# Substitutions in a minibinder against a Brucellaceae DUF3168 protein

The binder covered a mostly helical surface of a DUF3168 domain-containing protein from Brucellaceae. Leucine, methionine, glycine and alanine formed a nonpolar strip there, with arginines at one end and glutamates along its edges.

Target sequence: MNGAALVLQKAILAWLQAAPLLMEKLHGQGIYDNVPPHAAFPYISFGQSQIYAWDTDSGTGEEHNLVLHIWARSNGRRQVLELMMLVEGLMEALASSQQKPDIGGYHLVNLTLQSSQTRNDDLRDGYNGQLRYRAVTEKIEGA

Starting minibinder, 63 residues: NEEKEDLIELLEEAIKKFASLAKKYKENKKKGSASKEEIQKILKQMFLYFIIIKVFLKRLSQQ

Co-folded model of the target and the binder:
């Protein structure tokens, strides 16, 4: 994972963790990069990200394809739907914010939802929500 | 279907929360004792719920 990808993931994690409504619905549980073996439901995890060069007239940048997973059990469909909509709302607020959070030497150019879906997980009582995003970052010159 | 039913219930809850925040905003403005930070916090929460309501409506329209 290159520097832009790590910084973007940390910024998104911080943004989501700073939202009291989301953290209340997670019962103070984690949003994980690396899910612990016995993570309590519900939780949110980052999926695999893919990074591509993004050439612009103004400089160098990266295109990111990133995934957020929402995992729930007991009444899992409703809980996943609620968490997905909260996360989607928070991500849209981040994308439209005029004062975006500092992402450590990179400017977040855009952040766009590409797809959302829910499914029964292979775990019989579990549900999964998947939110796929496209983001573009540019390195800040002369920082 | 069951997903649509869940989405409608969740939308109703979000609308109720938005309305509750609007009442709190009016009460705090009327009292005149609320700090600028308190009022701004309420407005940020209302804006977030507005976005969330939009997301719910979008999902419902795709059903």
């Amino acid at each position: 994972m290159n520097g832009a990808a790590l910084v973007l993931q940390k910024a998104i994690l911080a943004w989501l963790q700073a939202a009291p409504l989301l953290m209340e619905k997670l019962h103070g549980q984690g949003i994980y990069d690396n899910v612990p073996p016995h993570a309590a439901f519900p939780y949110i995890s980052f999926g695999q990200s893919q990074i591509y060069a993004w050439d612009t007239d103004s400089g160098t940048g990266e295109e990111h394809n990133l995934v957020l997973h929402i995992w729930a059990r007991s009444n899992g469909r409703r809980q996943v739907l609620e968490l997905m909509m909260l996360v989607e709302g928070l991500m849209e607020a981040l994308a439209s914010s005029q004062q975006k959070p500092d992402i450590g030497g990179y400017h977040l150019v855009n952040l766009t939802l590409q797809s959302s879906q829910t499914r029964n997980d292979d775990l019989r009582d579990g549900y999964n929500g998947q939110l796929r995003y496209r983001a573009v970052t540019e390195k800040i010159e002369g920082a | 279907n069951e997903e649509k039913e869940d989405l409608i219930e969740l939308l109703e809850e979000a609308i109720k929360k938005f309305a509750s925040l609007a009442k709190k905003y009016k009460e705090n403005k009327k009292k005149g004792s609320a700090s600028k930070e308190e009022i701004q916090k309420i407005l940020k929460q209302m804006f977030l719920y507005f976005i969330i309501i939009k997301v719910f409506l979008k999902r419902l329209s795709q059903q």

In the starting design, the binder's first helix presented acidic side chains to target Arg77 and Arg78 and leucines to target Leu81. Its second helix covered the strip from target Met85 to Ala93, with lysines reaching target Glu88 and Glu92. All structures and outcomes below were predicted computationally and have not been tested in experiments.

## 1. K44L

K44L, in the binder's second helix, was predicted to impair binding, and the starting design remained the reference. Neither lysine nor leucine made steady contact with the target at this position, so the contacts did not explain the result.

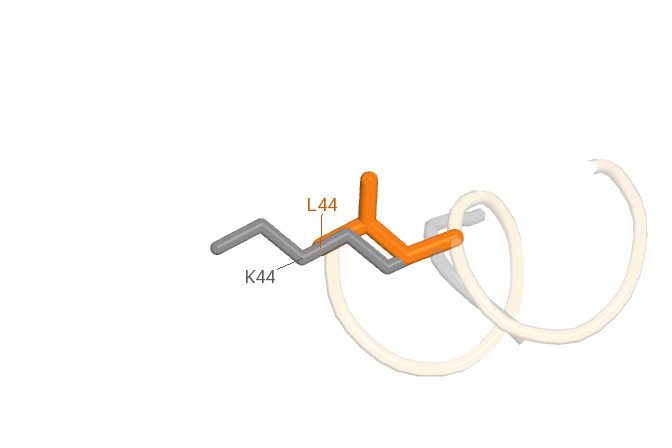
K44L is shown with the old side chain in gray and the new one in orange; target residues, otherwise blue, are too distant to appear. Dashes in these pictures mark polar contacts in a single prediction; the discussion ignores those that don't recur across predictions.

## 2. V55L

V55L left predicted affinity about the same and was not retained. In the second helix, Val55 had rested against target Met85 and Glu88, whereas the longer leucine kept only Glu88. Binder Leu48 gained contact with target Gly89, while binder Lys58 lost its salt bridge to target Glu88. These changes may have offset one another.

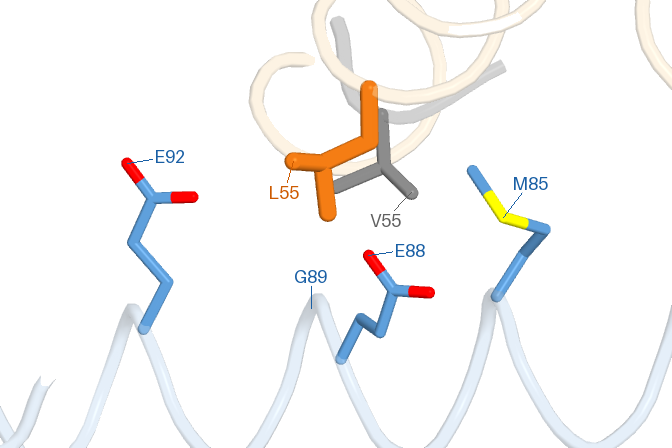
V55L is shown with target Met85, Glu88, Gly89 and Glu92.

## 3. E3A, E13W and F56I

Together, E3A, E13W and F56I had a strongly negative predicted effect and were discarded. In the reference, binder Glu3 touched target Leu81, binder Glu13 paired with target Arg78, and binder Phe56 lay against target Met85. The mutant could not be placed reliably on the target, so its contacts could not be interpreted, and no single substitution could be blamed.

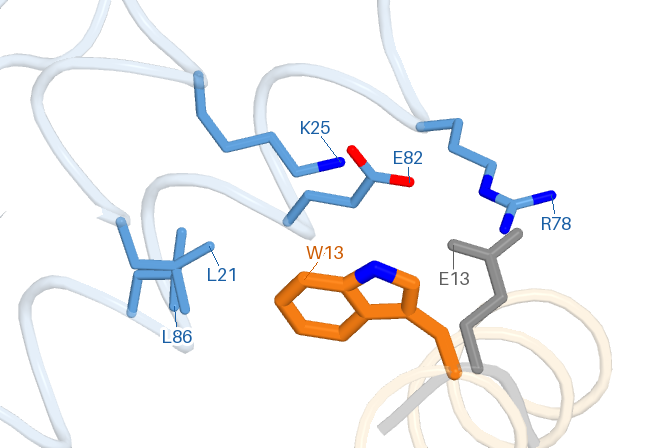
E13W is shown with target Leu21, Lys25, Arg78, Glu82 and Leu86.

## 4. D6V and F56V

The combination of D6V and F56V was predicted to improve binding, and this mutant became the reference. In the first helix, Asp6 had formed a salt bridge with target Arg77 and touched target Arg78. Valine gave up the bridge, stayed against Arg78 and reached target Leu81. In the second helix, Val56 preserved the phenylalanine's contact with target Met85. Added nonpolar contact may have outweighed the lost charge pair, although the two substitutions were not tested separately.

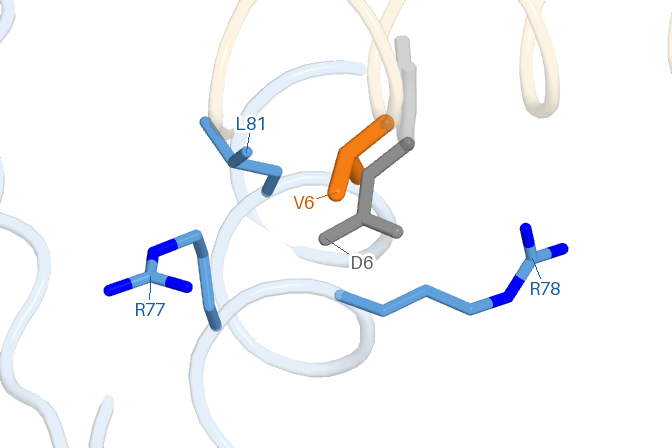
D6V is shown beside target Arg77, Arg78 and Leu81.

## 5. F47G and K58R

With F47G and K58R in the second helix, predicted affinity was much lower, and the reference stood. Arg58 paired with target Glu92 instead of Glu88, which was taken up by binder Arg59. Binder Glu13 switched from target Arg78 to Lys25, and binder Glu3 and Leu10 lost contact with target Leu81. Position 47 had no steady target contact before or after, but glycine tends to destabilize helices and may have contributed indirectly.

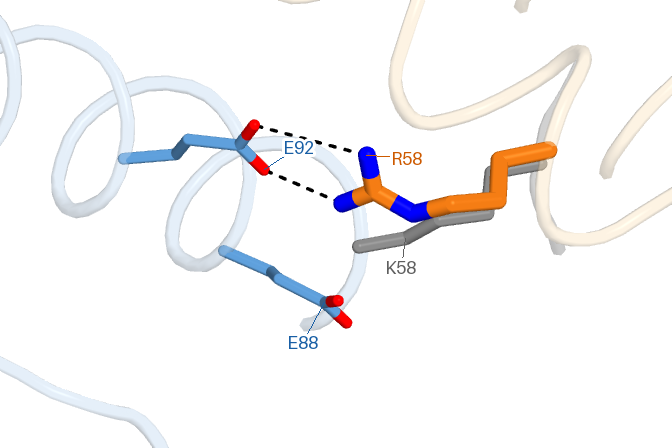
K58R is shown with target Glu88 and Glu92, with the old binder superimposed on the new pose.

## 6. E13R

The first-helix charge reversal E13R was predicted to impair binding severely and was rejected. Glu13 had paired with target Arg78 while lying near the similarly charged target Glu82. Arginine formed a salt bridge with Glu82 but brought positive charge close to target Lys25. Binder Leu10, Val55 and Lys58 also lost contact with target Leu81, Met85 and Glu88, respectively. In this patch of mixed charges, the reversal apparently traded one repulsion for another and disturbed both helices.

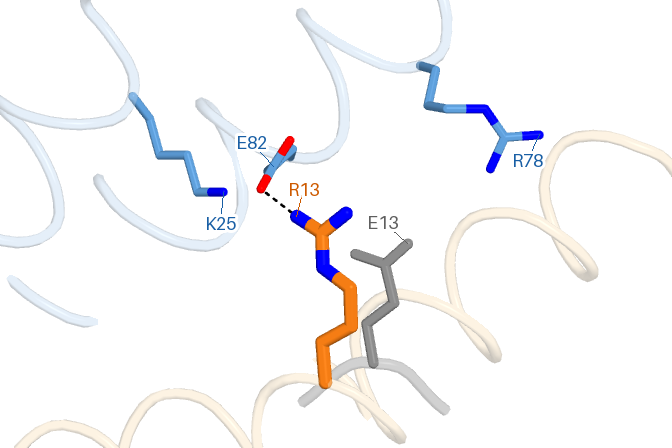
E13R is shown among target Lys25, Arg78 and Glu82.

## 7. V56I

V56I gave higher predicted affinity, and the new reference carried Val6 and Ile56. Both valine and isoleucine touched target Met85 from the second helix. Isoleucine is larger by one carbon and suits helices somewhat better, so it may have fitted the flexible methionine more closely or steadied the helix. Its presence in mutant 3 was therefore unlikely to explain that result alone.

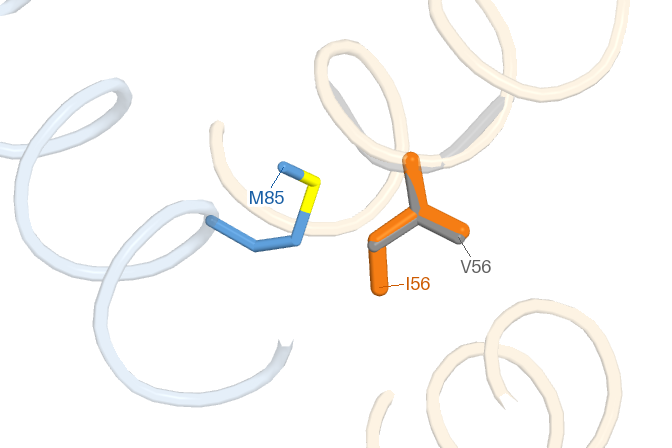
V56I is shown next to target Met85.

## 8. L10Y

The predicted effect of L10Y was strongly negative, so leucine was kept. Leu10, in the first helix, had sat against target Leu81 and Glu82; tyrosine met Glu82 and Met85 instead. Binder Glu3 replaced Glu2 as the partner of target Arg77, and binder Arg59 lost its hydrogen bond to the backbone of target Ser116. The rigid, hydroxyl-bearing ring was probably a poor fit for the space that leucine occupied.

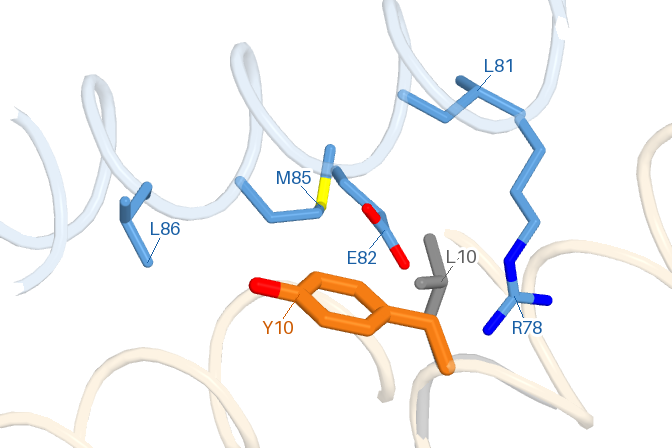
L10Y is shown with target Arg78, Leu81, Glu82, Met85 and Leu86.

## 9. E13D

E13D made no appreciable difference to predicted binding, and the reference kept Glu13. The shorter aspartate preserved the salt bridge to target Arg78 and no longer lay close to target Glu82. Taken with E13R, this suggested that charge mattered more than side-chain length in this pose.

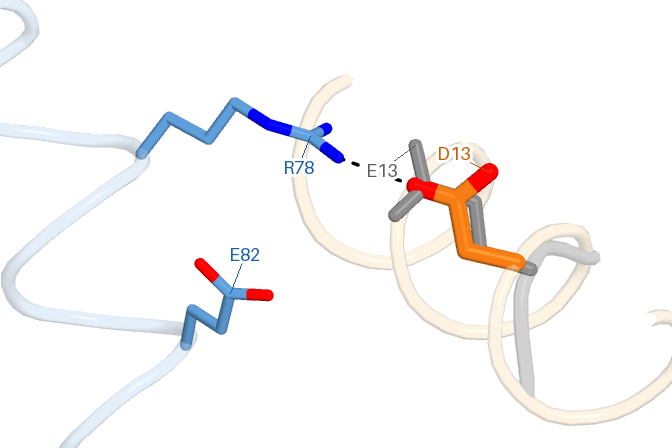
E13D is shown with target Arg78 and Glu82.

## 10. V6F, L7I and E13W

The first-helix substitutions V6F, L7I and E13W sharply lowered predicted affinity, and none was carried forward. Phe6 kept contact with target Arg78 but not Leu81. Leu7 had only grazed target Leu81 and Met85, and Ile7 grazed Met85 alone. Trp13 exchanged the Arg78 salt bridge for contact with target Leu21 and Leu86.

Binder Leu10 also left Leu81, and the links from binder Glu2 to target Arg77 and from binder Arg59 to the target Ser116 backbone disappeared. Uncovering Leu81 was one plausible cause of the decline.

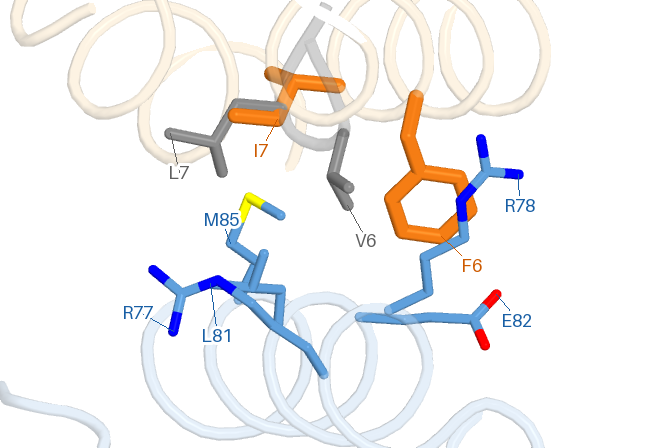
V6F and L7I are shown with target Arg77, Arg78, Leu81, Glu82 and Met85.

## 11. K17T

K17T was predicted to be roughly neutral and was not adopted. Neither side chain at this first-helix position engaged the target steadily, consistent with the lack of an effect.

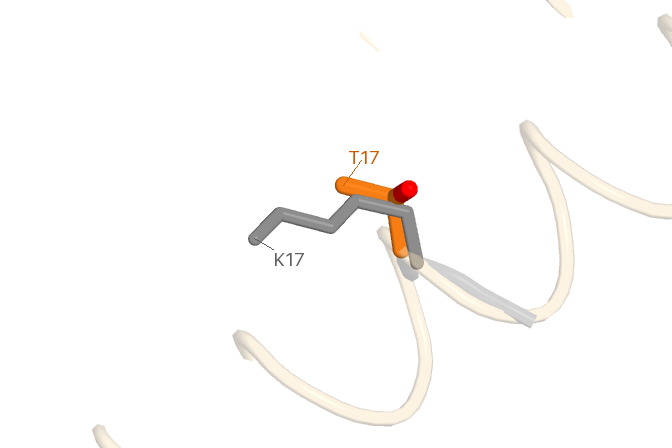
K17T is shown with no target residue near enough to be drawn.

## 12. Y49W and V55M

Introducing Y49W and V55M into the second helix was predicted to impair binding greatly, leaving the reference unchanged. Trp49 touched target Leu21 as tyrosine had. Met55, however, only brushed target Glu88 and Gly89, where valine had rested on Met85 and Glu88. Binder Lys54 and Lys58 lost their salt bridges to target Glu92 and Glu88, and binder Arg59 lost its bond to the target Ser116 backbone. The long methionine may have unseated this stretch, though a cost from tryptophan could not be excluded.

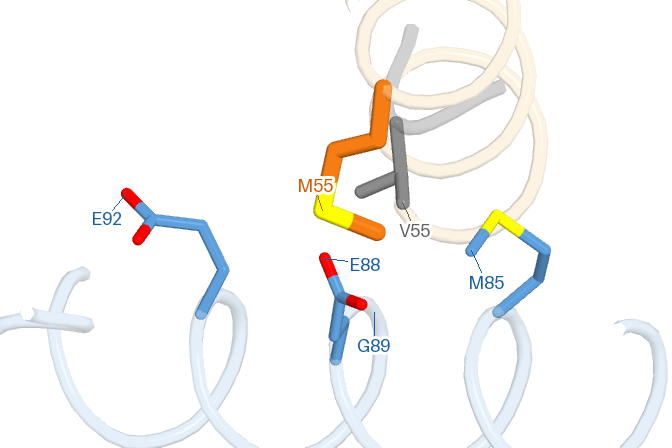
V55M is shown with target Met85, Glu88, Gly89 and Glu92.

## 13. V6W, I51S and R59S

V6W, I51S and R59S together had a positive predicted effect, and all three entered the reference. Trp6 kept valine's contacts with target Arg78 and Leu81 and added Arg77; a broad indole ring can lie along both arginine and leucine side chains. In the second helix, Ser51 retained target Ala93 but gave up isoleucine's contacts with Gly89 and Glu92. Ser59 retained target Met85 without arginine's hydrogen bonds to Ser116.

The binder also shifted on the target. Its Glu3 gained a salt bridge to target Arg77, its Leu10 moved from target Leu81 to Met85, and its Glu13 and Lys54 lost their bridges to target Arg78 and Glu92. More bulk on one helix and less on the other may have allowed a better overall fit.

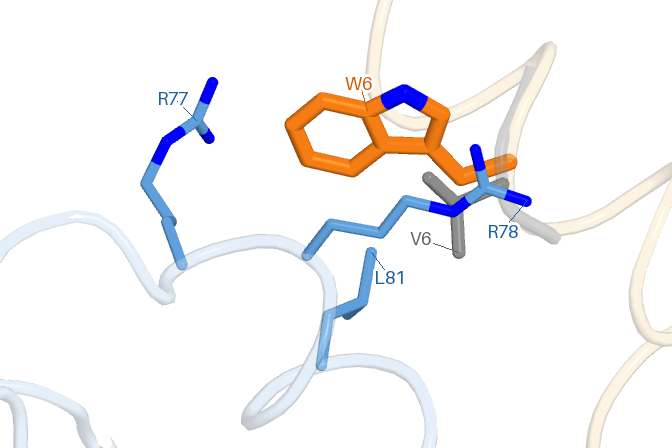
V6W is shown with target Arg77, Arg78 and Leu81, with the old binder superimposed on the new pose.

## 14. W6V, A19K and V55L

Predicted affinity was far lower with W6V, A19K and V55L, and the mutant was set aside. Val6 touched target Arg78 and Glu82, lacking tryptophan's contacts with Arg77 and Leu81. Binder position 19 remained without a steady contact, and Leu55 met target Met85 and Glu88 instead of Glu88 and Gly89. Binder Ser51 gained hydrogen bonds to the target backbone, but binder Glu3 lost target Arg77 and binder Phe47 lost target Ser96. Removing tryptophan was a likely cause, although V55L had been neutral only in an earlier pose.

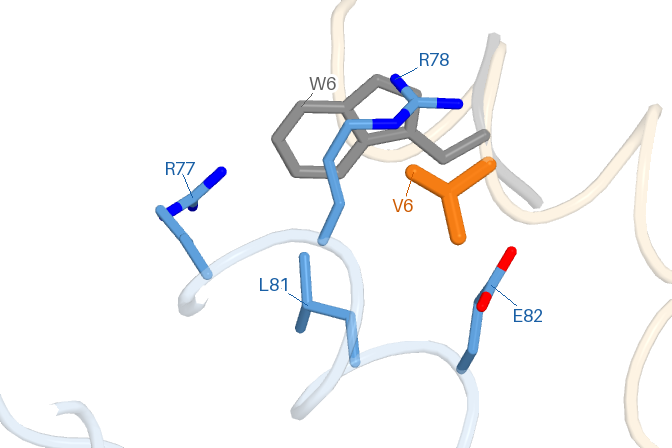
W6V is shown with target Arg77, Arg78, Leu81 and Glu82.

## 15. I52W

I52W had a large negative predicted effect and was not kept. From the second helix, Ile52 had fitted against target Leu86, Gly89 and Leu90. Tryptophan kept Leu86 but otherwise lay against target Leu21 and Met85. Although binder Lys54 regained its salt bridge to target Glu92, binder Glu3 and Trp6 no longer rested against target Arg77. The ring was probably too large for this central site and displaced the first helix.

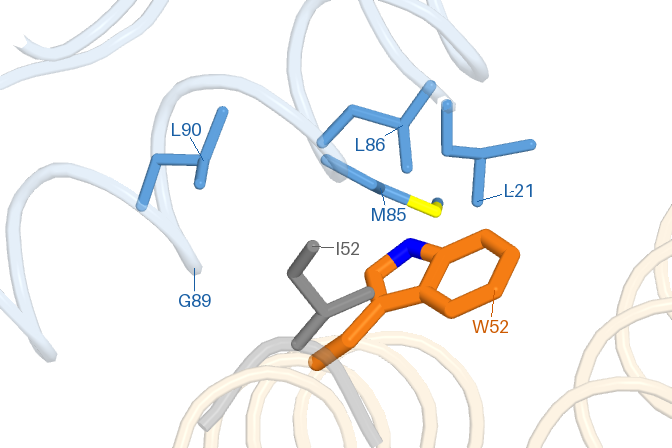
I52W is shown with target Leu21, Met85, Leu86, Gly89 and Leu90.

## 16. W6V and S59R

W6V and S59R, which restored two earlier residues, were predicted to impair binding strongly, and the reference was retained. Arg59 again hydrogen-bonded to target Ser116, and Val6 touched target Arg78 and Leu81 but not Arg77. Binder Glu3 also lost Arg77, and binder Leu10 lost target Leu86. Since Ser51 was still present, I51S alone did not account for the gain in mutant 13, which appeared to require Trp6, Ser59 or both.

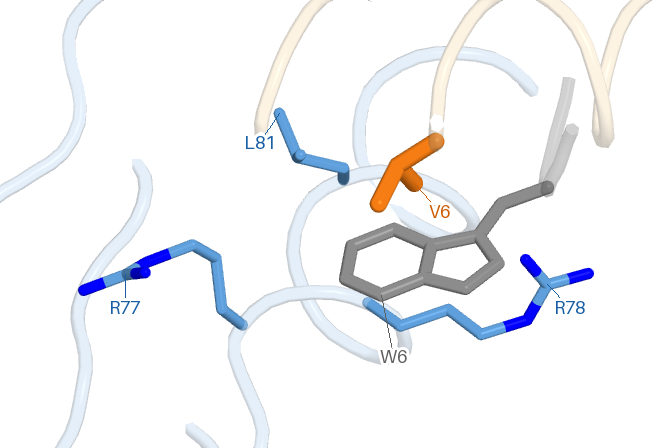
W6V is shown beside target Arg77, Arg78 and Leu81.

## 17. L7W, E9D and I52M

The mutant carrying L7W, E9D and I52M had lower predicted affinity and was dropped. Trp7 kept leucine's contacts with target Leu81 and Met85 and added Glu82, while Asp9 preserved the salt bridge to target Arg78. Met52 held target Leu86 and Leu90 but lost Gly89. As with I52W, binder Glu3 and Trp6 ceased to lie against target Arg77, suggesting that changes in nonpolar shape had loosened that end of the interface.

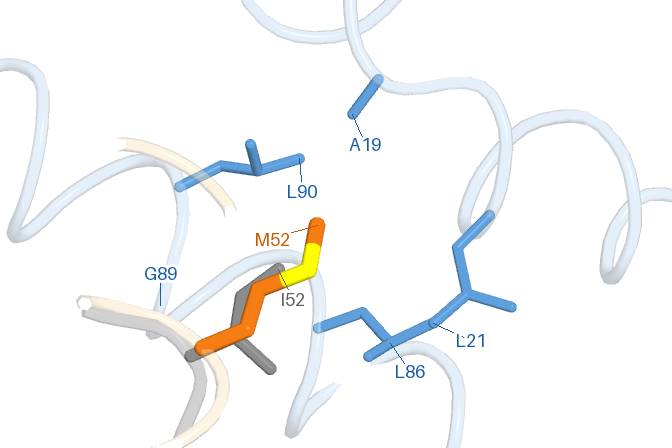
I52M is shown with target Ala19, Leu21, Leu86, Gly89 and Leu90.

## 18. E3L, E9D and L48Q

For E3L, E9D and L48Q, the predicted effect was negative, and the reference did not change. Glu3 had paired with target Arg77 and touched Leu81, whereas Leu3 found no steady partner. Binder Trp6 also lost Arg77, though Asp9 still bridged to target Arg78. Gln48 kept leucine's contacts with target Trp15 and Leu90 but placed a polar amide against them. Either that mismatch or the lost salt bridge could have contributed.

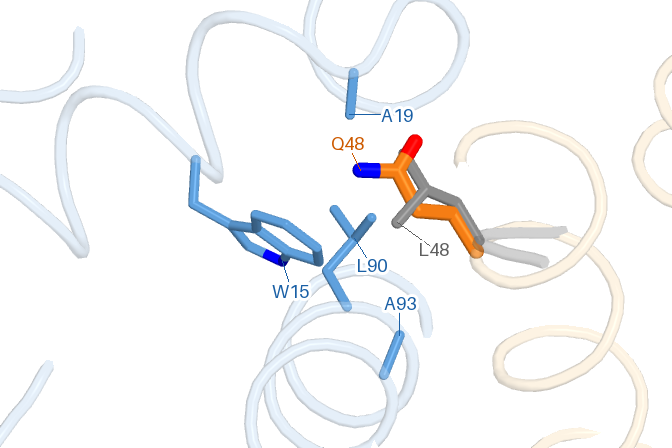
L48Q is shown with target Trp15, Ala19, Leu90 and Ala93.

## 19. E13D and K17T

Combining E13D and K17T gave much lower predicted affinity, and neither was retained. Each had been neutral alone, but before the pose shifted. Binder Glu13 and Lys17 now both lay against target Leu21 and paired with target Lys25 and Glu24, respectively. Asp13 kept the Leu21 contact and Lys25 bridge, but Thr17 lost Glu24 and scarcely reached Leu21. Binder Trp6 also lost target Arg77. Position 17 had probably become sensitive on joining the interface, although this pair did not isolate it.

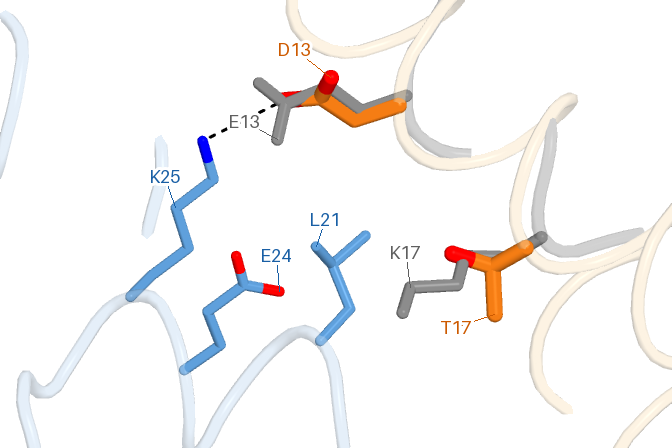
E13D and K17T are shown with target Leu21, Glu24 and Lys25.

## Final design and what the predictions favored

Mutant 13 was the best design overall. It differed from the start by D6W, I51S, F56I and R59S, with much higher predicted affinity and a confidently modelled interface.

Final sequence: NEEKEWLIELLEEAIKKFASLAKKYKENKKKGSASKEEIQKILKQMFLYFSIIKVILKSLSQQ

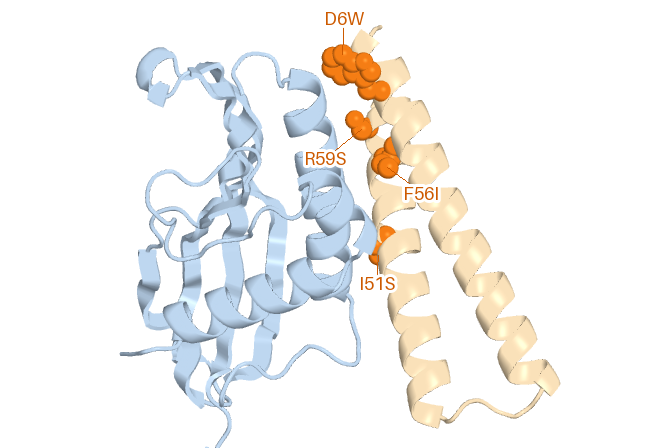
The final complex is shown with the target in pale blue, the binder in pale orange and the side chains that differ from the start as orange spheres.

On the binder's first helix, the predictions favored a design with tryptophan at position 6, spanning target Arg77, Arg78 and Leu81, and acidic residues at 2, 3 and 9 to pair with the arginines. Leucines at 7 and 10 covered the target from Leu81 to Leu86. In the final pose, an acid at 13 and lysine at 17 complemented target Lys25 and Glu24.

On the second helix, they favored medium-sized, branched nonpolar side chains: Leu48 against target Trp15 and Leu90, Ile52 and Val55 around target Gly89, and Ile56 on target Met85. Isoleucine over valine at 56 was the only gain isolated by a single substitution. Binder Phe47 and Tyr49 flanked this core at target Ala93 and Leu21, while serines at 51 and 59 were supported only in combination with Trp6.

The predictions argued most directly against tyrosine at binder position 10, arginine at 13, tryptophan at 52 and, without a clear reason, leucine at 44. Combined substitutions also cautioned against removing Glu3, Trp6 or Lys17, and against glycine at 47, glutamine at 48 or methionine at 55. Overall, the modelled target preferred aromatic bulk beside its arginines, compact aliphatic side chains along its central strip and complementary charges at the rim.